# Shaping a nanobody against a Burkholderiaceae pilus biosynthesis domain

The target is the toxin co-regulated pilus biosynthesis protein Q C-terminal domain-containing protein from Burkholderiaceae.

Target sequence: MATRVTSHKTDAPDPQSSADTAVSFALVGGQSLETQLSGWAKQAGWAITWNTPDDWVVPHDYAYGTDFQSAVEKVFTQMAEDGADVRADIWKGNHSVVVDKAGVME

Starting nanobody, numbered sequentially: EVQLVESGGGLVQPGGSLTLSCAASGSLSSFDETAWYRQAPGKKRELVAGITSDGSTTYMDSVKGRFTISRDNAKNSVYLQMNSLRAEDTAVYYCAAIRPRTYFYKAYWGQGTLVTVSS

The two are predicted to dock like this:
């Protein structure tokens, strides 16, 4: 099962947040991906649940913009291009991201 | 899966030498690359030296000529010979077995061994 990104859509337009942090989401080369994504979530007021034992090293500094959801989607799209055995479910209504090992459905 | 165990770290004076060892409990031959990384307090983890399965080596600029990475397939081990040590080499050193990809490298890490260079 290849890596995939699933956004659980209900609305085309995003609800207005009371305040977005004006913070650019970036990954720093040489550090853990999980650790950095967890830091992104804290900054954005989202929760991230990392349910896989796997982790990756970010080899270079990368920039992903200022919108948390778009930034996470780009990261997991890149992981899918790498063939990583993970998936991310993004829940806009709850501000929650769940990361699982991609697997066989029951 | 591979388990990696580093050893050889310790306290050494400037100008001194240490040899770090990394023993693998699984086969290193299944990995394209092995490497030593280091992380000093307050700094990001950085690549120090790498060696591919065919013996090609890479080094960060600040260690070239002082550090030598080597691999012993018979002992399933990787070594880092560190000579002419300096205070700025103080860090926790990690052995890694690595599968490069386009964007993110899948990595297996050891627990680290501390090298302190102090007069």
């Amino acid at each position: 099962m290849a890596t995939r990104v699933t956004s659980h859509k209900t609305d085309a337009p995003d609800p207005q947040s009371s305040a977005d942090t004006a913070v650019s989401f970036a990954l720093v080369g040489g550090q853990s991906l999980e650790t950095q994504l967890s830091g992104w979530a804290k900054q954005a007021g989202w929760a991230i649940t990392w349910n896989t034992p796997d982790d990756w090293v970010v080899p270079h500094d990368y920039a992903y913009g200022t919108d948390f959801q778009s930034a996470v989607e780009k990261v997991f799209t890149q992981m899918a291009e790498d063939g990583a055995d993970v998936r991310a479910d993004i829940w806009k209504g709850n501000h929650s991201v769940v990361v699982d090992k991609a697997g066989v459905m029951e | 899966e591979v388990q990696l165990v580093e050893s050889g770290g310790g306290l050494v004076q400037p100008g001194g030498s240490l040899t770090l060892s990394c023993a693998a409990s699984g086969s290193l031959s299944s990995f394209d690359e092995t490497a030593w990384y280091r992380q000093a307090p307050g700094k990001k983890r950085e690549l120090v030296a790498g060696i591919t399965s065919d013996g090609s080596t890479t080094y960060m600029d600040s260690v070239k000529g002082r550090f030598t990475i080597s691999r012993d397939n018979a002992k399933n081990s990787v070594y880092l010979q560190m000579n002419s040590l300096r205070a700025e080499d103080t860090a926790v050193y990690y052995c890694a077995a690595i599968r490069p990809r386009t964007y993110f490298y899948k990595a297996y890490w050891g627990q680290g061994t501390l090298v302190t260079v102090s007069s």

All structures and changes in binding here come from computation, not measurement.

## CDR3 and the target surface from D54 to D82

The first mutant is T102R/F104L. Both original residues hydrogen-bond through their backbones to target D82, and F104 lies against target L27, L33, W56, V58, Y62, V75 and M79. The pair is predicted to render the binder more potent, and becomes the parent sequence for what follows. Both bonds persist, and L104 keeps target L33, W56, V58 and M79. Leucine may fit this hydrophobic patch better, although R102 or new framework contacts could also contribute.

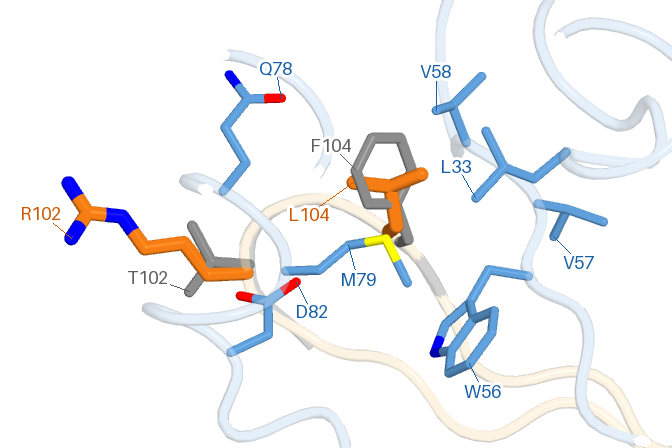
F104L and T102R near target W56, M79 and D82, with old side chains gray, new ones orange and target residues blue. Only one of the repeated predictions is pictured each time, with dashes for its possible hydrogen bonds; the discussion ignores those that don't recur across predictions.

In I98L/R101P/R102M/Y105R, the outgoing I98 touches target V57, both arginines meet target D82, and Y105 pairs backbones with target V57 while resting on target P59. Predicted affinity sinks far below the parent's. No reliable complex emerges; proline may distort the loop, but no single substitution can be blamed.

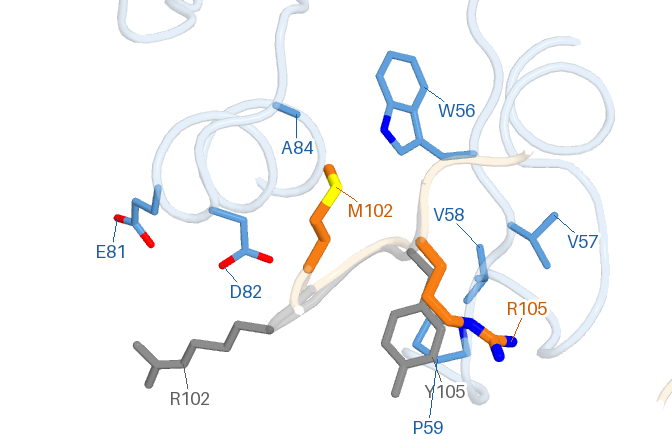
Y105R and R102M with target V57, P59 and D82.

L28I/Y103H/A107I alters L28, which lacks a stable contact, Y103, which meets target Q78, E81 and D82, and A107, which pairs backbones with target D55. This is a better binder by prediction, and all three substitutions stay. H103 trades a hydrogen bond to target E81 for one to target D82. I107 adds packing against target D55, W56 and V57, plausibly covering surface that alanine cannot reach.

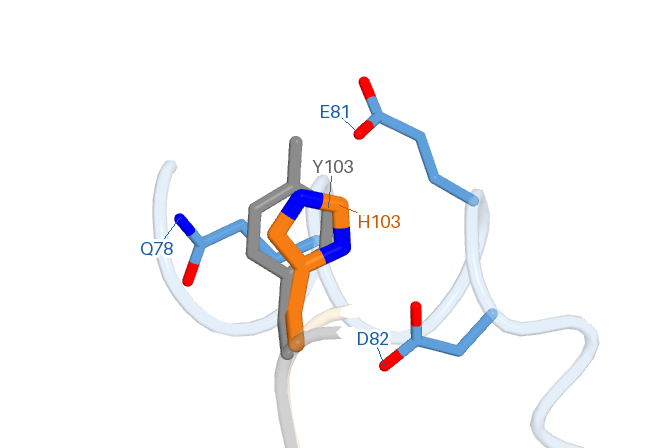
Y103H beside target Q78, E81 and D82.

## Binder position 104 and its neighbors

R101G/L104K removes an arginine touching target D82 and a leucine lying against target L33, W56, V58 and M79. This is expected to render the binder far less potent. It docks differently, with K104 on target T49, perhaps because burying a charge in the hydrophobic patch is costly.

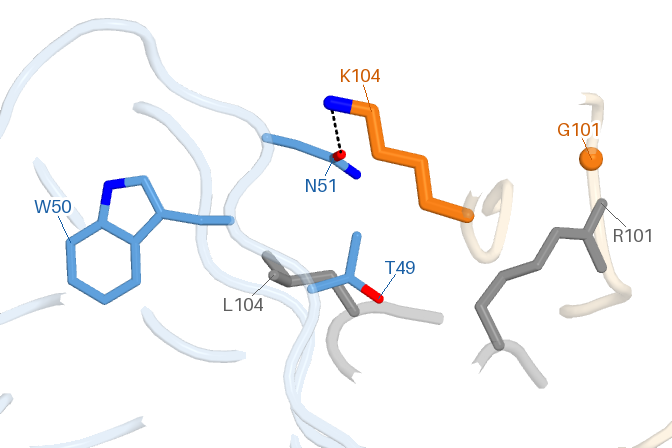
L104K and R101G near target T49, W50 and N51, with the old binder overlaid on the new pose.

L104K/Y105W changes the same leucine and the tyrosine at target V57 and P59. Computed affinity falls far below that of the parent sequence. The complex is uncertain, and lysine, common to this mutant and the previous one, is the likeliest cause.

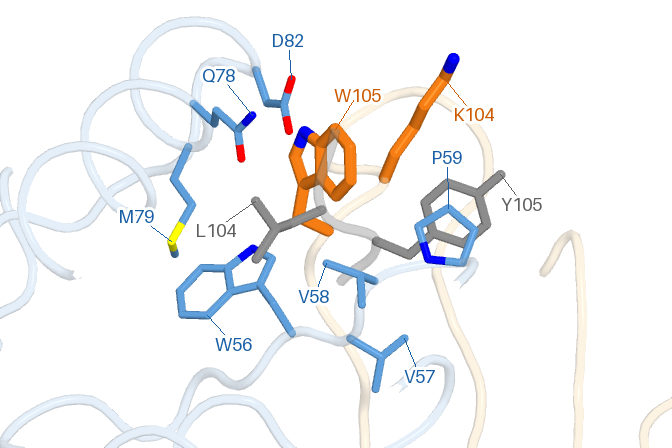
L104K and Y105W overlaid on the earlier pose, near target W56, P59 and M79.

R102L/L104R replaces that leucine along with R102, which only grazes target E81 and D82. The prediction is a much worse binder. No dependable pose results, again suggesting that the patch disfavors charge.

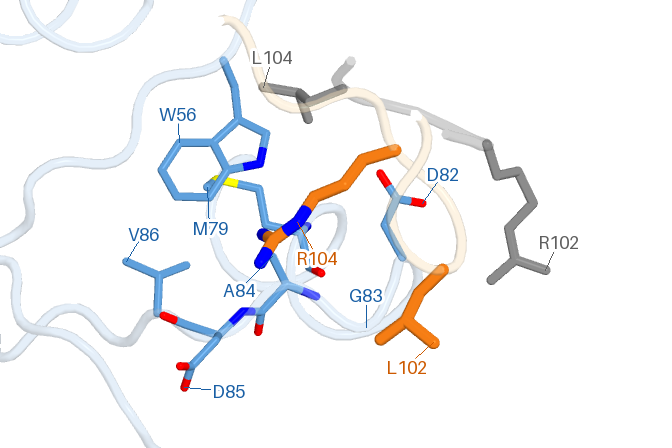
L104R and R102L overlaid on the earlier pose, near target W56, M79 and D82.

L104A/Y105F/I107F changes residues running along target D55 to P59. The substitutions are predicted to render the binder far less potent, with no clear docking position. Alanine may leave the patch underfilled, or F107 may be too bulky.

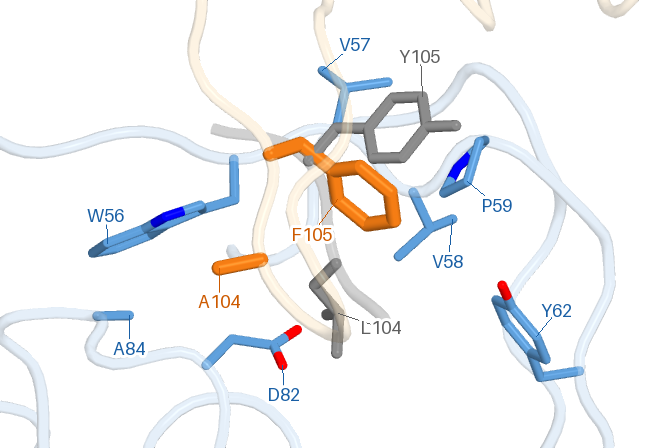
L104A and Y105F with target W56, V58 and P59.

L104I/I107Y exchanges the leucine on the patch and the isoleucine against target D55, W56 and V57. Modelled affinity drops far below the parent's, and the pose is unresolved. Isoleucine branches closer to the backbone than leucine and may fit poorly, though the ring at 107 is equally suspect.

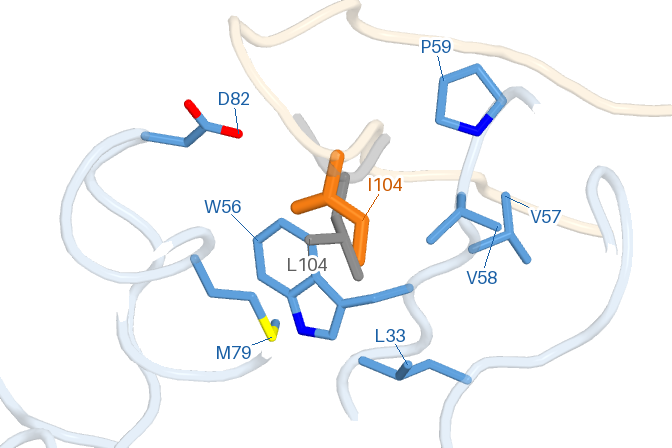
L104I among target L33, W56, V58 and M79.

R101T/L104Y revisits the arginine at target D82 and the leucine on the patch. The computed verdict is a much worse binder. Yet T101 hydrogen-bonds to target D82, and Y104 to target Y64 and Q78. These contacts do not explain the loss, although stripping water from a hydroxyl can cost more than its new bonds repay.

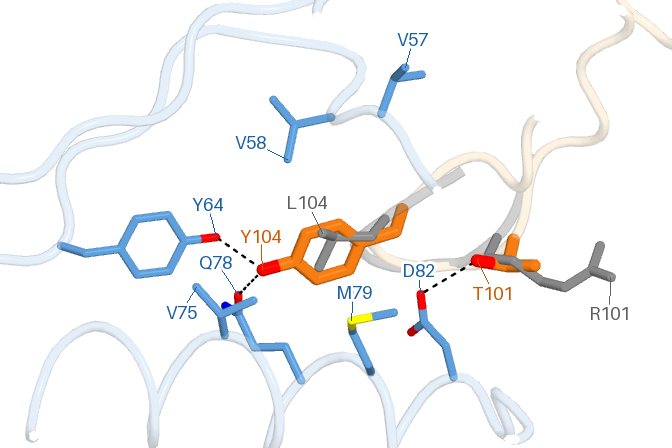
L104Y and R101T with target Y64, Q78 and D82.

## CDR3 along target V57, and CDR1

H103L/Y105V replaces the histidine at target Q78, E81 and D82 and the tyrosine at target V57 and P59. It is expected to render the binder far less potent, so the parent sequence stands. With no trustworthy pose, we can only infer that leucine suits the polar site poorly or that valine covers too little of the proline.

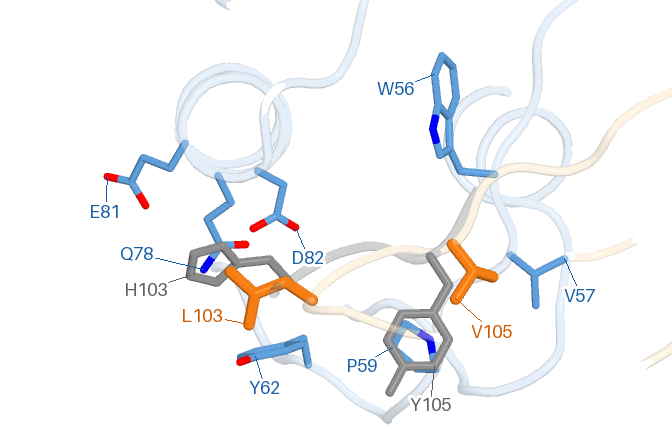
H103L and Y105V near target P59, E81 and D82.

In T34L/P100K/R101G/Y105F, T34 and P100 have no lasting contacts, R101 touches target D82, and Y105 meets target V57 and P59. Predicted affinity rises above the parent's, and all four are carried forward. F105 adds packing on target V57. G101 hardly reaches the target, but R102 regains its backbone bond to target D82, H103 bonds to target E81, and L104 touches target Q78. Glycine may let the loop settle, though its effect is not isolated.

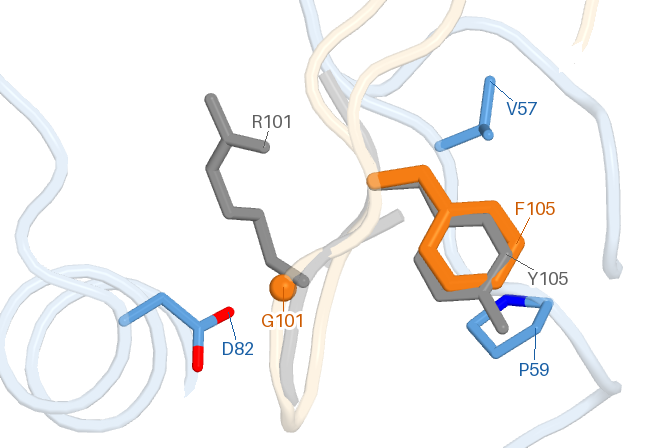
Y105F and R101G with target V57, P59 and D82.

G101A/I107F enlarges the glycine skimming target D82 and the isoleucine on target D55, W56 and V57. This is predicted to be a much worse binder, without a settled pose. Either the loop needs glycine's flexibility or the ring fits badly at 107, and possibly both.

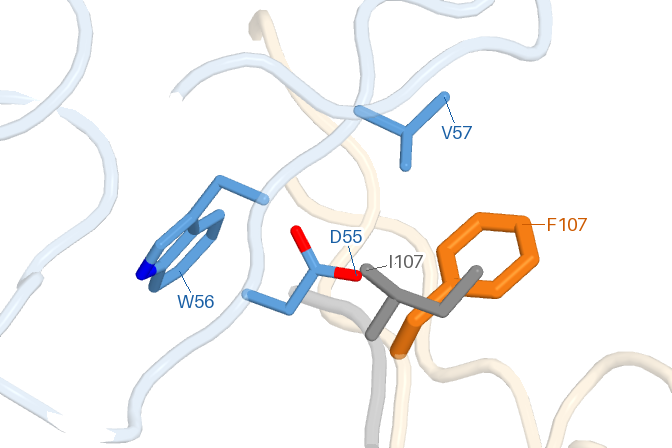
I107F beside target D55, W56 and V57.

H103I/L104P/F105Y/I107S alters residues contacting target D55 to P59 and the target helix bearing Q78 and D82. In the model, it renders the binder far less potent, and no convincing complex forms. One possible reason is that proline lacks the backbone NH to donate a hydrogen bond to target D82.

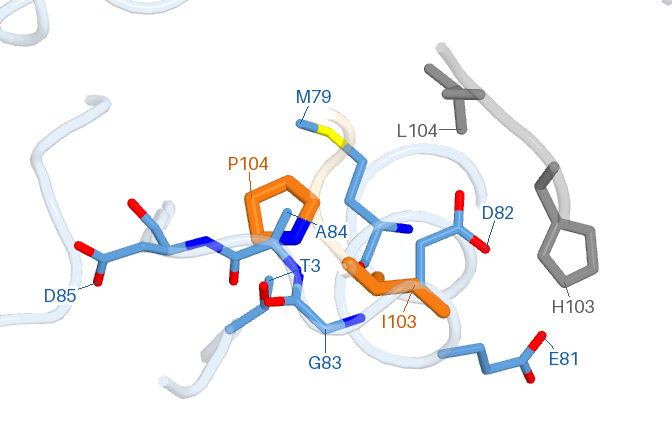
L104P and H103I overlaid on the earlier pose, near target M79, E81 and D82.

I98M changes a residue with no persistent contact in the current parent sequence. Computed affinity climbs, and methionine is kept. M98 just brushes target V57, binder Y37 regains a hydrogen bond to the backbone of target G30, and L104 loses target L33. The flexible side chain may adjust how the binder sits, but the contacts give no firm explanation.

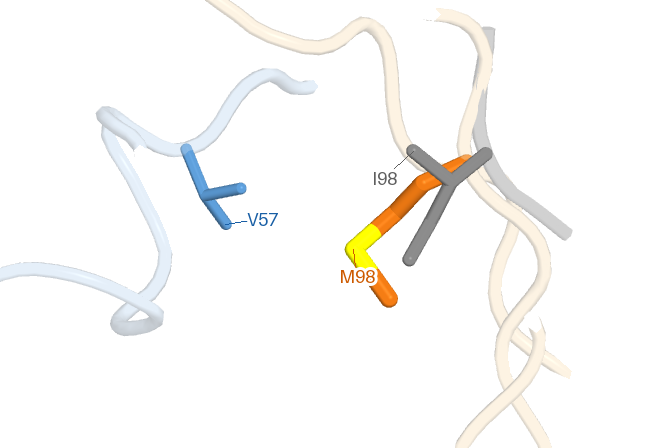
I98M near target V57.

G101Q/K106V replaces the glycine near target D82 and a lysine that lies on target W56 and forms a salt bridge with target D54. The expected result is a much worse binder. Its placement is uncertain, but valine cannot supply the charge pair, and glutamine may restrict the loop.

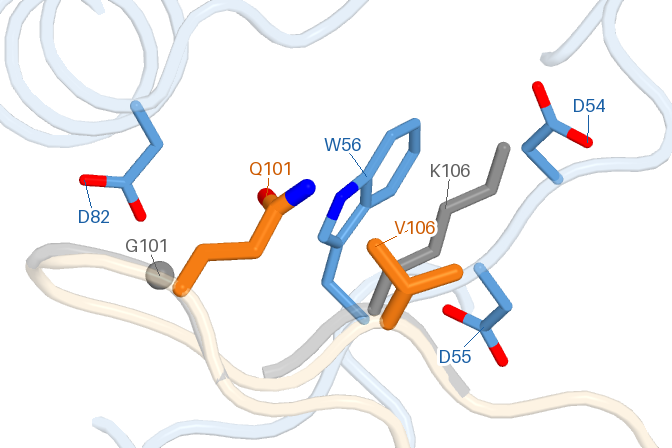
K106V and G101Q with target D54, W56 and D82.

L104F/I107A restores two starting residues, replacing the leucine on the patch and the isoleucine along target D55 to V57. This is predicted to render the binder less potent. F104 still occupies the patch, while A107 keeps its backbone bond but packs only against target W56. Reduced coverage at 107 plausibly contributes.

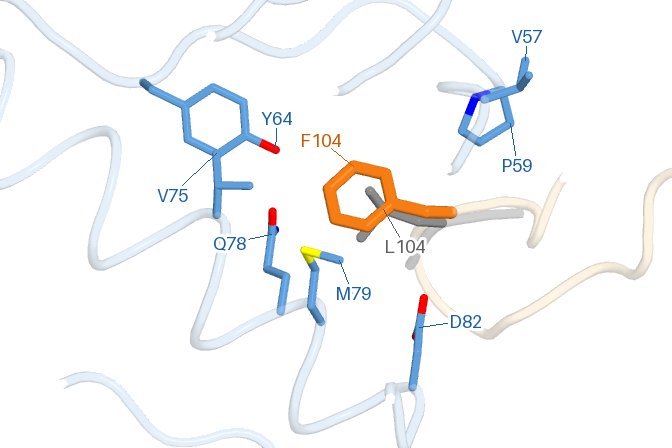
L104F among target V75, Q78 and M79.

F31Y adds a hydroxyl to a CDR1 residue with no regular target contact. Modelled affinity stays about level, and the parent sequence is retained. Y31 also makes no stable contact, which probably explains the indifference.

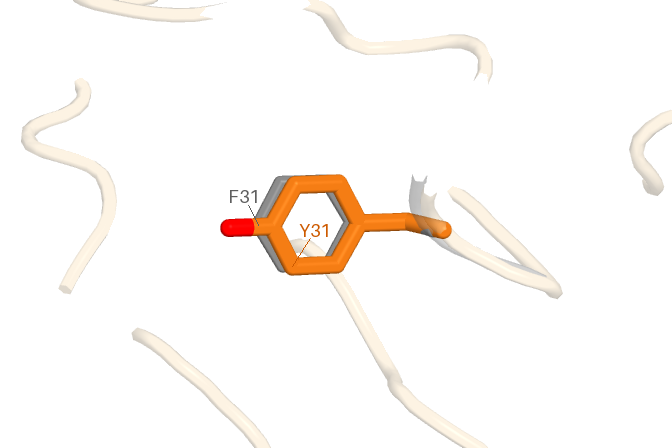
F31Y, with no target residue close enough to draw.

E33I/F105Y changes E33, which has no consistent contact, and F105, which lies on target V57 and P59. The prediction is a better binder, and both substitutions are adopted. Y105 keeps the same contacts and I33 gains none, so contacts do not account for the improvement.

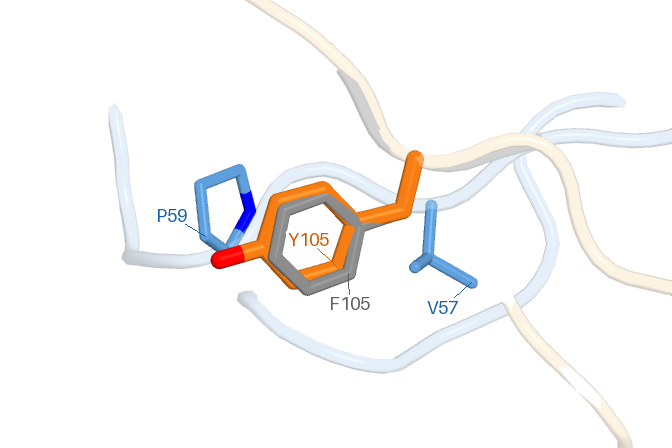
F105Y beside target V57 and P59.

## The whole interface

This last mutant is the best design overall, with a confidently modelled interface and predicted binding far better than at the start.

Final sequence: EVQLVESGGGLVQPGGSLTLSCAASGSISSFDILAWYRQAPGKKRELVAGITSDGSTTYMDSVKGRFTISRDNAKNSVYLQMNSLRAEDTAVYYCAAMRKGRHLYKIYWGQGTLVTVSS

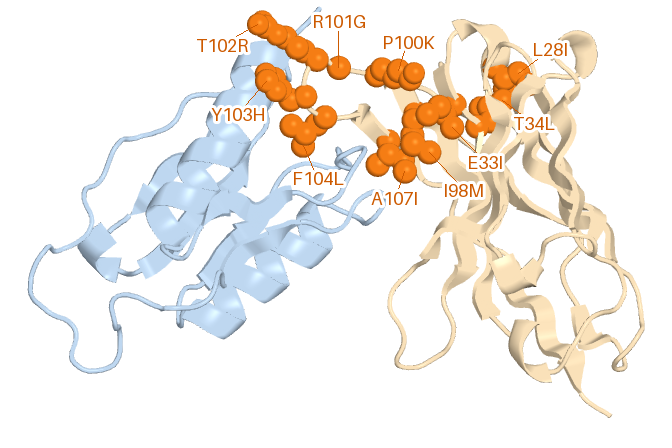
The final complex, with the target pale blue, the binder pale orange and side chains that differ from the start as orange spheres.

The predictions favor an interface carried by binder positions 102 to 107, with backbone hydrogen bonds to target D55, V57 and D82. They favor leucine at 104 on the hydrophobic patch of target W56, V58 and M79, and a hydrogen-bonding histidine at 103 beside acidic target E81 and D82. They also favor tyrosine or phenylalanine at 105 over target P59, lysine at 106 opposite target D54, and isoleucine at 107 along target D55 to V57. At the edge, methionine at 98 is the only substitution predicted to help on its own.

The clearest thing to avoid is positive charge at 104. Mutants with alanine, isoleucine, proline or tyrosine there, a nonaromatic residue at 105, valine at 106 or a ring at 107 also have much weaker predicted binding, although each of these comes with other substitutions that may share the blame.